# Mutations at the interface of a nanobody designed against PurS

The target was the phosphoribosylformylglycinamidine synthase subunit PurS from Thermoplasmata.

Target sequence: MLKAKVEVRLKKGVVDPEGKNITKALHLLHFNEVKEVKVAKVFEIFIADEKKEEAMKKVDEMCKKLLANPVINEYSISIEEIHD

Starting nanobody, numbered sequentially along the chain: QVQLVESGGGVVQTGDSLMLSCTVSGHIPDSNAMGWFRQTPRKQREFVAAINALGDKIIYGNSVKGRFTVSRDNAKNMVYLRMNSLKPEDTAVYFCAVREFSSLTPESMADADYWGQGTQVTVSS

Structure prediction before any mutation:
Amino acid sequence: MLKAKVEVRLKKGVVDPEGKNITKALHLLHFNEVKEVKVAKVFEIFIADEKKEEAMKKVDEMCKKLLANPVINEYSISIEEIHD
Amino acid sequence: QVQLVESGGGVVQTGDSLMLSCTVSGHIPDSNAMGWFRQTPRKQREFVAAINALGDKIIYGNSVKGRFTVSRDNAKNMVYLRMNSLKPEDTAVYFCAVREFSSLTPESMADADYWGQGTQVTVSS
Repeated sequence: MLKAKVEVRLKKGVVDPEGKNITKALHLLHFNEVKEVKVAKVFEIFIADEKKEEAMKKVDEMCKKLLANPVINEYSISIEEIHD
Repeated sequence: QVQLVESGGGVVQTGDSLMLSCTVSGHIPDSNAMGWFRQTPRKQREFVAAINALGDKIIYGNSVKGRFTVSRDNAKNMVYLRMNSLKPEDTAVYFCAVREFSSLTPESMADADYWGQGTQVTVSS
């Protein structure tokens, strides 16, 4: 079985309102050393009965069609074989 | 730790061909972009070429299109630049670059996560 770890983040220069709100909240909680918080999503995708090369093509397609918005997002994919 | 090591640079004559190689060591995401930039002492770093992990998207700088070919070998974690019909204007230090995220444009590659030390290419007239 394969596990694909997909990280989706905002492109450089795209405003991150959730990150800005979290930074403000951390300052109110006295973590004043925090300069910036950036939020990302991580998807762990479990794929049965597939080779790594073919899984990579399919997961990239999942990102293009669903998991990421190509206007505001970029993503990275790492695929590992899970024993058992 | 990710390291990029370029090789294959040297001195050649106008019209010659040369192939550069870049070996990537360390762990990077499977979805990555690899590419090449070049630098002369008096100019900004210039985008040369880049290729995505799947090999289905390739982009070239305008000054090298039709003369240079970028390719990669994922089994060896290497990216290559074949330079044909070399001109004195191609004289520069050539840098390998690797980006961990999906965007593949000259602008995104300029913001690469890892850079090599560079290899000198000198084209004599």

All structures and mutation effects were computational predictions, assessed at the binding interface, and none was measured.

## 1. Asp30Glu

Asp30Glu, in the binder's CDR1, was predicted to be harmless but no improvement. Like aspartate, glutamate formed a salt bridge with target Lys52 and hydrogen bonds to the backbone of target Ile77 and Ile79. The site apparently tolerated either length of acidic side chain, and Asp30 was retained.

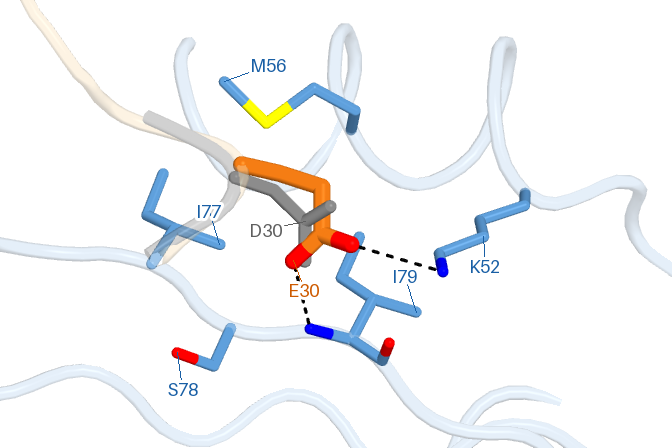
Asp30Glu, with the old side chain in gray, the new one in orange, and target residues including Lys52, Ile77 and Ile79 in blue. Each close-up shows one of several predicted models, with close polar atoms joined by dashes; the description keeps to bonds found in a majority of the models.

## 2. Ser31Glu

Ser31Glu, also in CDR1, was disfavored by the calculation. Serine had packed against target Ile77 and hydrogen-bonded to its backbone, whereas this candidate could not be placed reliably. Repulsion from nearby target Asp60 was a possible cause.

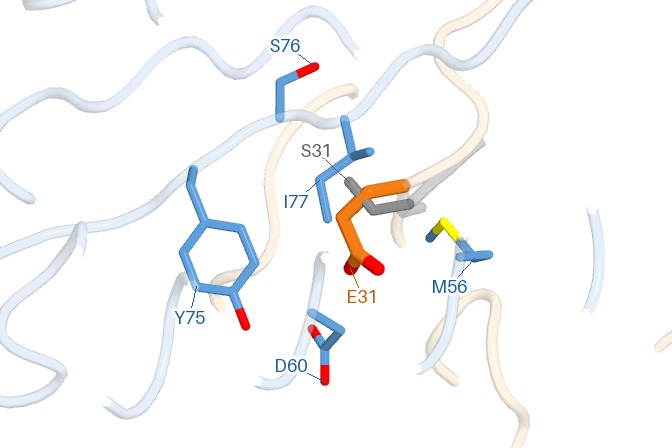
Ser31Glu with target Met56, Asp60 and Ile77.

## 3. Arg99Lys + Asp111Gln

The predicted effect of Arg99Lys + Asp111Gln, in CDR3, was negative. Binder Arg99 had formed a salt bridge with target Glu74, and binder Asp111 with target Lys12. Lysine has a shorter reach than arginine and glutamine lacks a charge, so either pairing may have suffered, but no dependable complex emerged to show which.

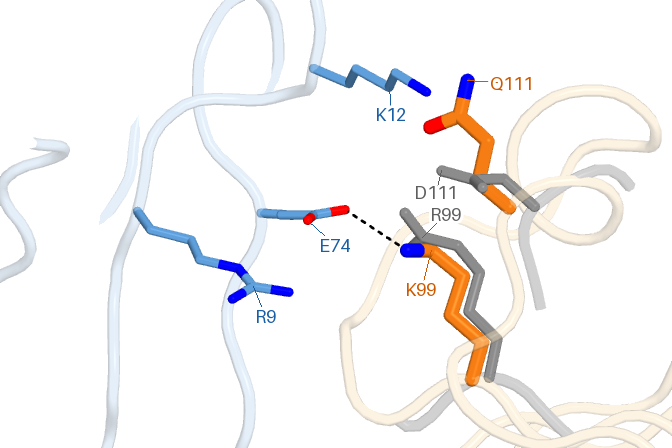
Arg99Lys + Asp111Gln with target Arg9, Lys12 and Glu74.

## 4. Ser102Asp + Ser103Arg

Ser102Asp + Ser103Arg, in CDR3, was predicted to be harmful. Binder Ser102 had paired backbone to backbone with target Tyr75, in a strand, while binder Ser103 hydrogen-bonded to target Glu74. The new binding geometry was uncertain. Larger, charged side chains may have disturbed this close approach, although their effects were not separated.

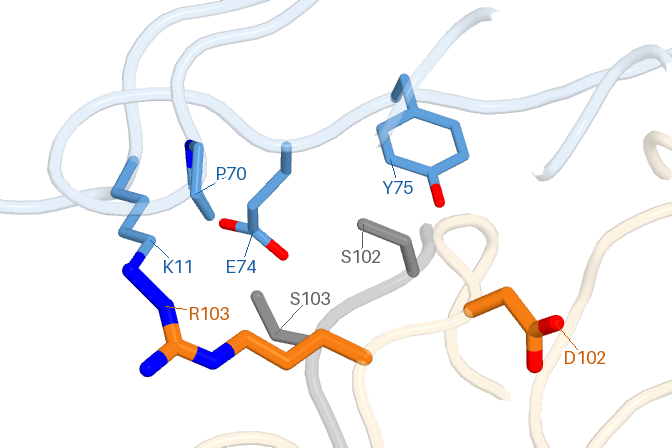
Ser102Asp + Ser103Arg with target Lys11, Glu74 and Tyr75.

## 5. Leu54Thr + Phe101Leu

The calculation disfavored Leu54Thr + Phe101Leu. In CDR2, Leu54 had rested on the target's helical residues Lys57 and Asp60. In CDR3, Phe101 had covered target strand residues Glu7, Arg9, Glu74, Tyr75 and Ser76. Both replacements offered less nonpolar surface, which might explain why the candidate had no well-defined placement.

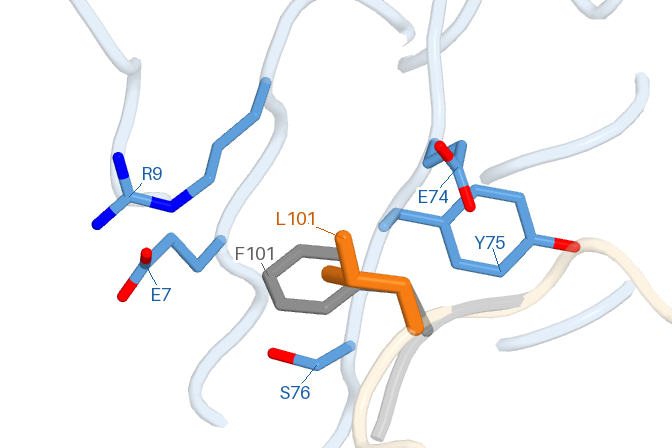
Phe101Leu with target Glu7, Arg9, Glu74, Tyr75 and Ser76.

## 6. Ser31Leu

Ser31Leu had an essentially neutral predicted effect and was not adopted. Leucine kept the backbone hydrogen bond with target Ile77 and reached target Met56 and Tyr75. The added packing may have been offset by the loss of serine's other hydrogen bond to Ile77 and of the contact between binder Leu54 and target Lys57.

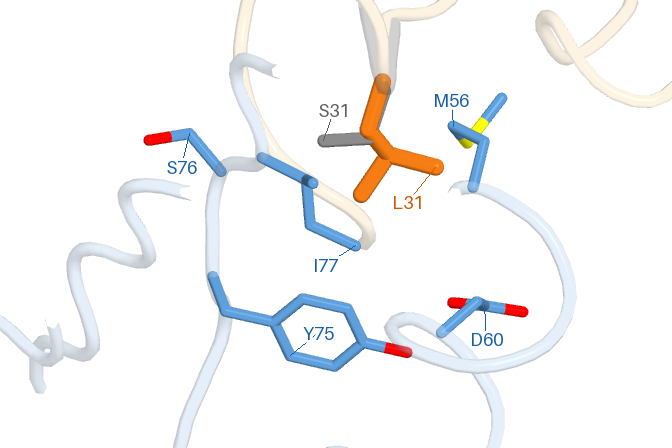
Ser31Leu with target Met56, Tyr75 and Ile77.

## 7. Ser102Leu

For Ser102Leu, the predicted effect was negative. Serine had sat closely against target Tyr75, and with leucine no convincing complex was obtained. This single mutation suggested that the backbone pairing left little room for a bulky side chain.

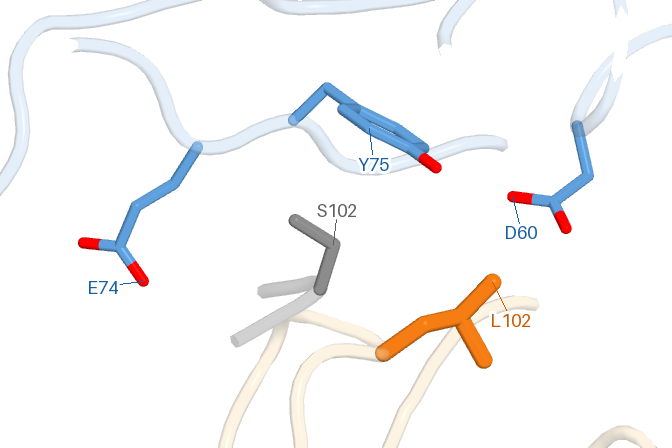
Ser102Leu with target Asp60, Glu74 and Tyr75.

## 8. Ser31Tyr

Ser31Tyr was favored by the calculation, and this candidate replaced the starting nanobody as the best design so far. Tyrosine packed against target Met56, Asp60, Tyr75 and Ile77 and hydrogen-bonded to Asp60. Binder residues 30 and 31 lost their hydrogen bonds to the target backbone, and Asp30 also lost contact with target Ser78. A ring spanning helix and strand, with a polar tip that leucine lacked, apparently outweighed those losses.

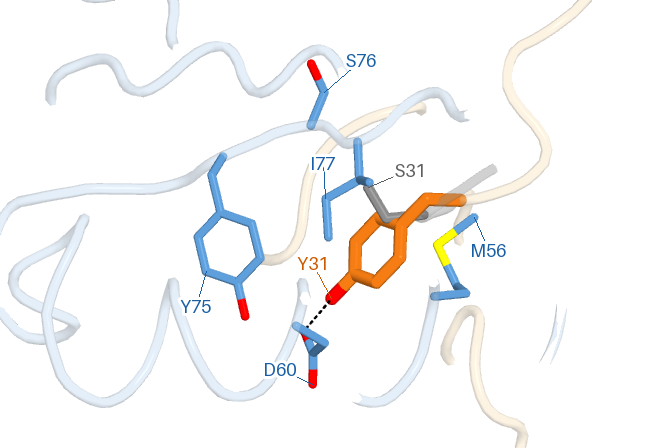
Ser31Tyr with target Met56, Asp60, Tyr75 and Ile77.

## 9. Phe101Glu

Added to the Tyr31 design, Phe101Glu was predicted to be harmful. The ring's broad contact with the target strands shrank to Glu74 alone, which put like charges close together. Lost packing and repulsion probably both contributed.

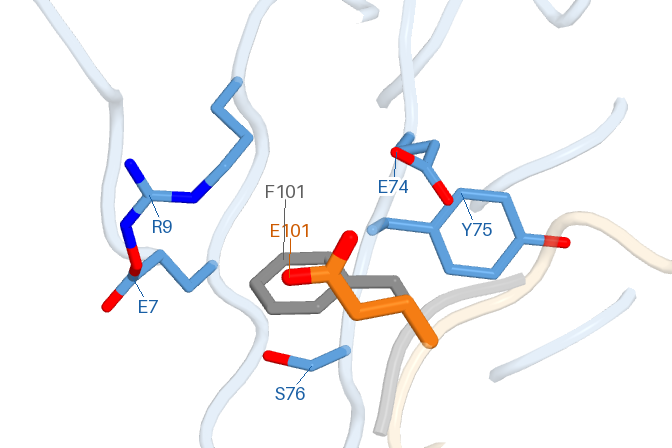
Phe101Glu with target Glu7, Arg9 and Glu74.

## 10. Phe101Trp + Ser102Ile

Phe101Trp + Ser102Ile was strongly disfavored. The original residues had supplied packing across the target strands and backbone pairing with target Tyr75, but the new contacts could not be assigned reliably. Crowding by isoleucine would agree with the Ser102Leu result, although this candidate alone could not exclude a cost from tryptophan.

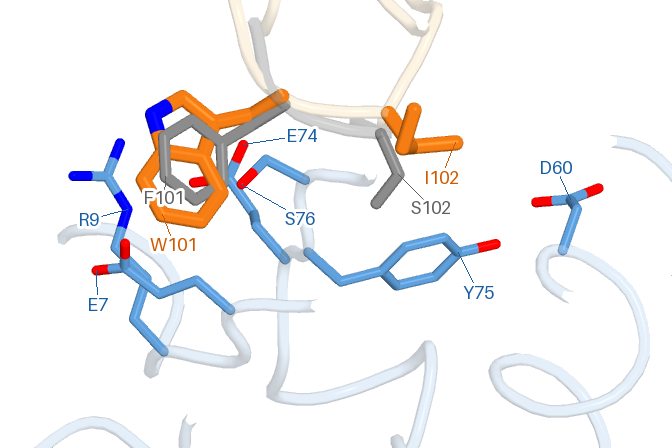
Phe101Trp + Ser102Ile with target Arg9, Glu74 and Tyr75.

## 11. Arg99Pro

Arg99Pro had a large negative predicted effect. Arginine had paired with target Glu74 despite lying near the positive charge of target Arg9. Proline cannot form that salt bridge and restricts the backbone, so lost attraction or a distorted CDR3 could explain the lack of a credible bound structure.

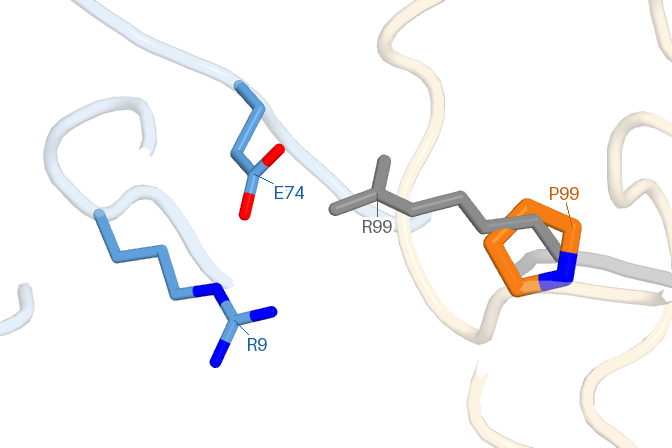
Arg99Pro with target Arg9 and Glu74.

## 12. Tyr31Lys + Glu100Arg

Tyr31Lys + Glu100Arg was predicted to be very harmful. Binder Tyr31 had bridged the target's helix and strand, whereas Glu100, in CDR3, had only grazed target Tyr75 and Ser76. Although lysine could in principle pair with target Asp60, the binder's position became uncertain. Losing the aromatic ring was a plausible cause, but the charge reversal at position 100 may also have mattered.

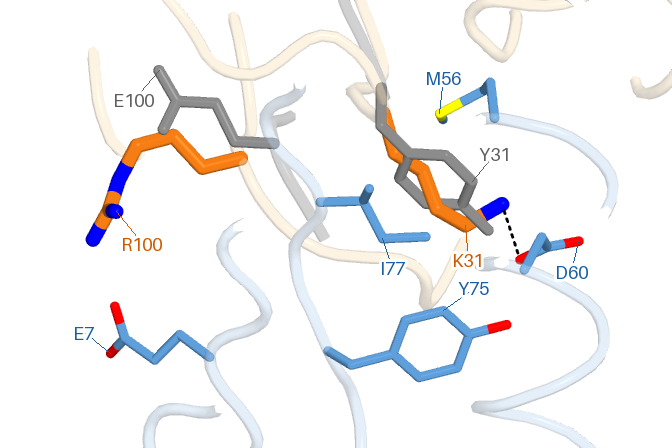
Tyr31Lys + Glu100Arg with target Glu7, Met56, Asp60 and Tyr75.

## 13. Asp30Trp + Leu54Ile

The calculation strongly disfavored Asp30Trp + Leu54Ile. Binder Asp30 had formed the salt bridge with target Lys52, and binder Leu54 had leaned on target Asp60. Tryptophan replaced a charge with bulk, while isoleucine moved a branch closer to the backbone. With no trustworthy model of the complex, neither mutation could be singled out.

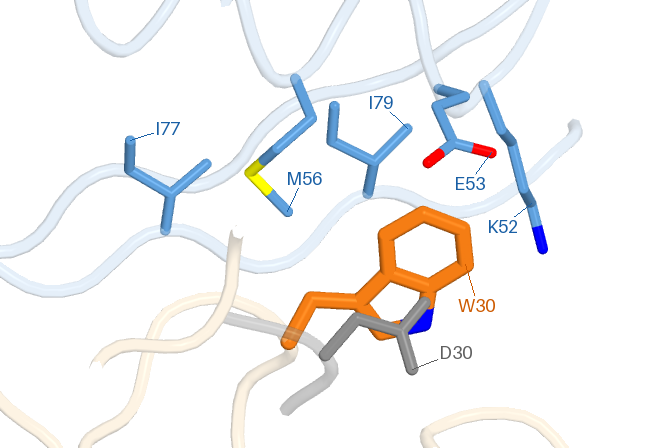
Asp30Trp with target Lys52, Glu53 and Met56.

## 14. Phe101Trp + Ser103Tyr

Phe101Trp + Ser103Tyr had a large positive predicted effect, and both mutations joined Tyr31 in the best design so far. Tryptophan covered the same target residues as phenylalanine with a larger ring system. Tyrosine exchanged serine's hydrogen bond to target Glu74 for packing against target Lys11 and Glu74.

Aromatic rings can lie along the nonpolar parts of charged side chains, so greater surface burial may explain the gain, though neither mutation was tested alone. The result also pointed to Ser102Ile as the likelier problem in candidate 10.

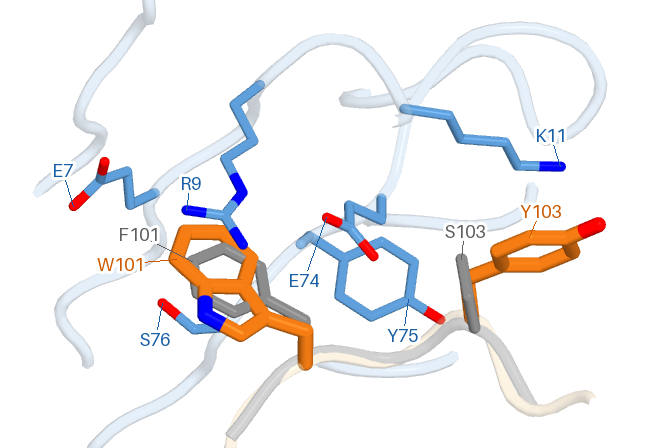
Phe101Trp + Ser103Tyr with target Glu7, Arg9, Lys11 and Glu74.

## 15. Ser102Trp

Ser102Trp was predicted to be highly harmful. Serine's backbone pairing with target Tyr75 gave way to an unresolved binding arrangement. As with the other replacements at this position, the side chain was probably too large for such a close approach.

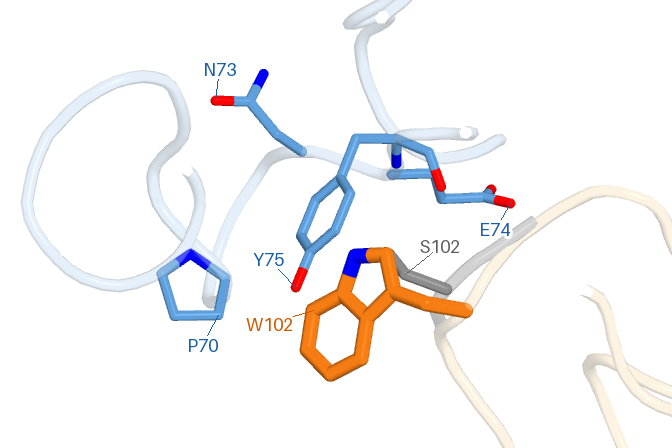
Ser102Trp with target Pro70, Asn73, Glu74 and Tyr75.

## 16. Pro29Asn + Met34Lys

Pro29Asn + Met34Lys, in CDR1, was predicted to be helpful, and both mutations were kept. Binder residue 29 touched target Ser78 before and after, and residue 34 had no consistent target contact in either form. The contacts therefore did not explain the gain.

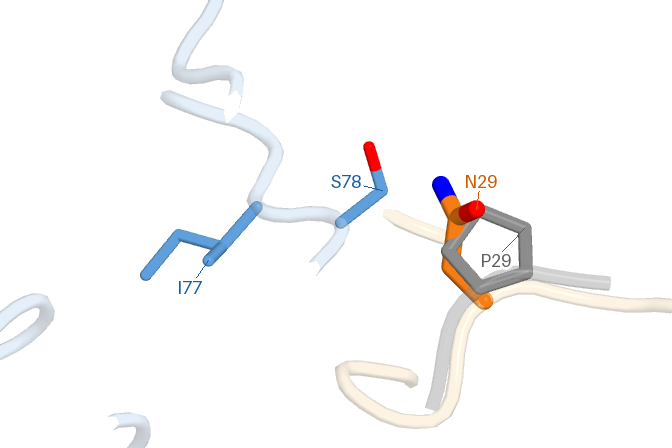
Pro29Asn with target Ile77 and Ser78.

## The final design and what the predictions favored

Candidate 16 was the best overall and was strongly favored over the starting nanobody. It carried Pro29Asn + Ser31Tyr + Met34Lys + Phe101Trp + Ser103Tyr.

Final sequence: QVQLVESGGGVVQTGDSLMLSCTVSGHINDYNAKGWFRQTPRKQREFVAAINALGDKIIYGNSVKGRFTVSRDNAKNMVYLRMNSLKPEDTAVYFCAVREWSYLTPESMADADYWGQGTQVTVSS

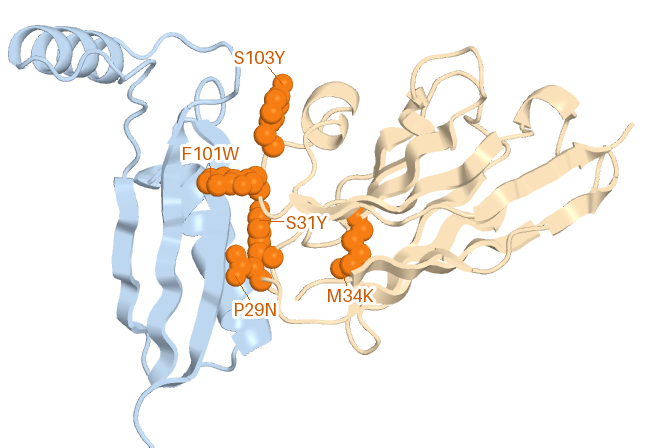
The final complex, with the target in pale blue, the binder in pale orange and side chains that differ from the start as orange spheres.

The predictions favored aromatic packing around the target strand running from Glu74 to Ser78. On the binder, this meant tyrosine at 31, reaching from that strand to target Met56 and Asp60, and tryptophan at 101 together with tyrosine at 103. Between those CDR3 rings, they favored a small serine at 102, paired with the backbone of target Tyr75.

Around this core, the preferred designs kept an acidic residue at 30 facing target Lys52, arginine at 99 facing target Glu74, and leucine at 54 against the helix, although position 54 was never varied alone. The calculations argued most directly against bulk at 102, glutamate at 31 or 101, and proline at 99.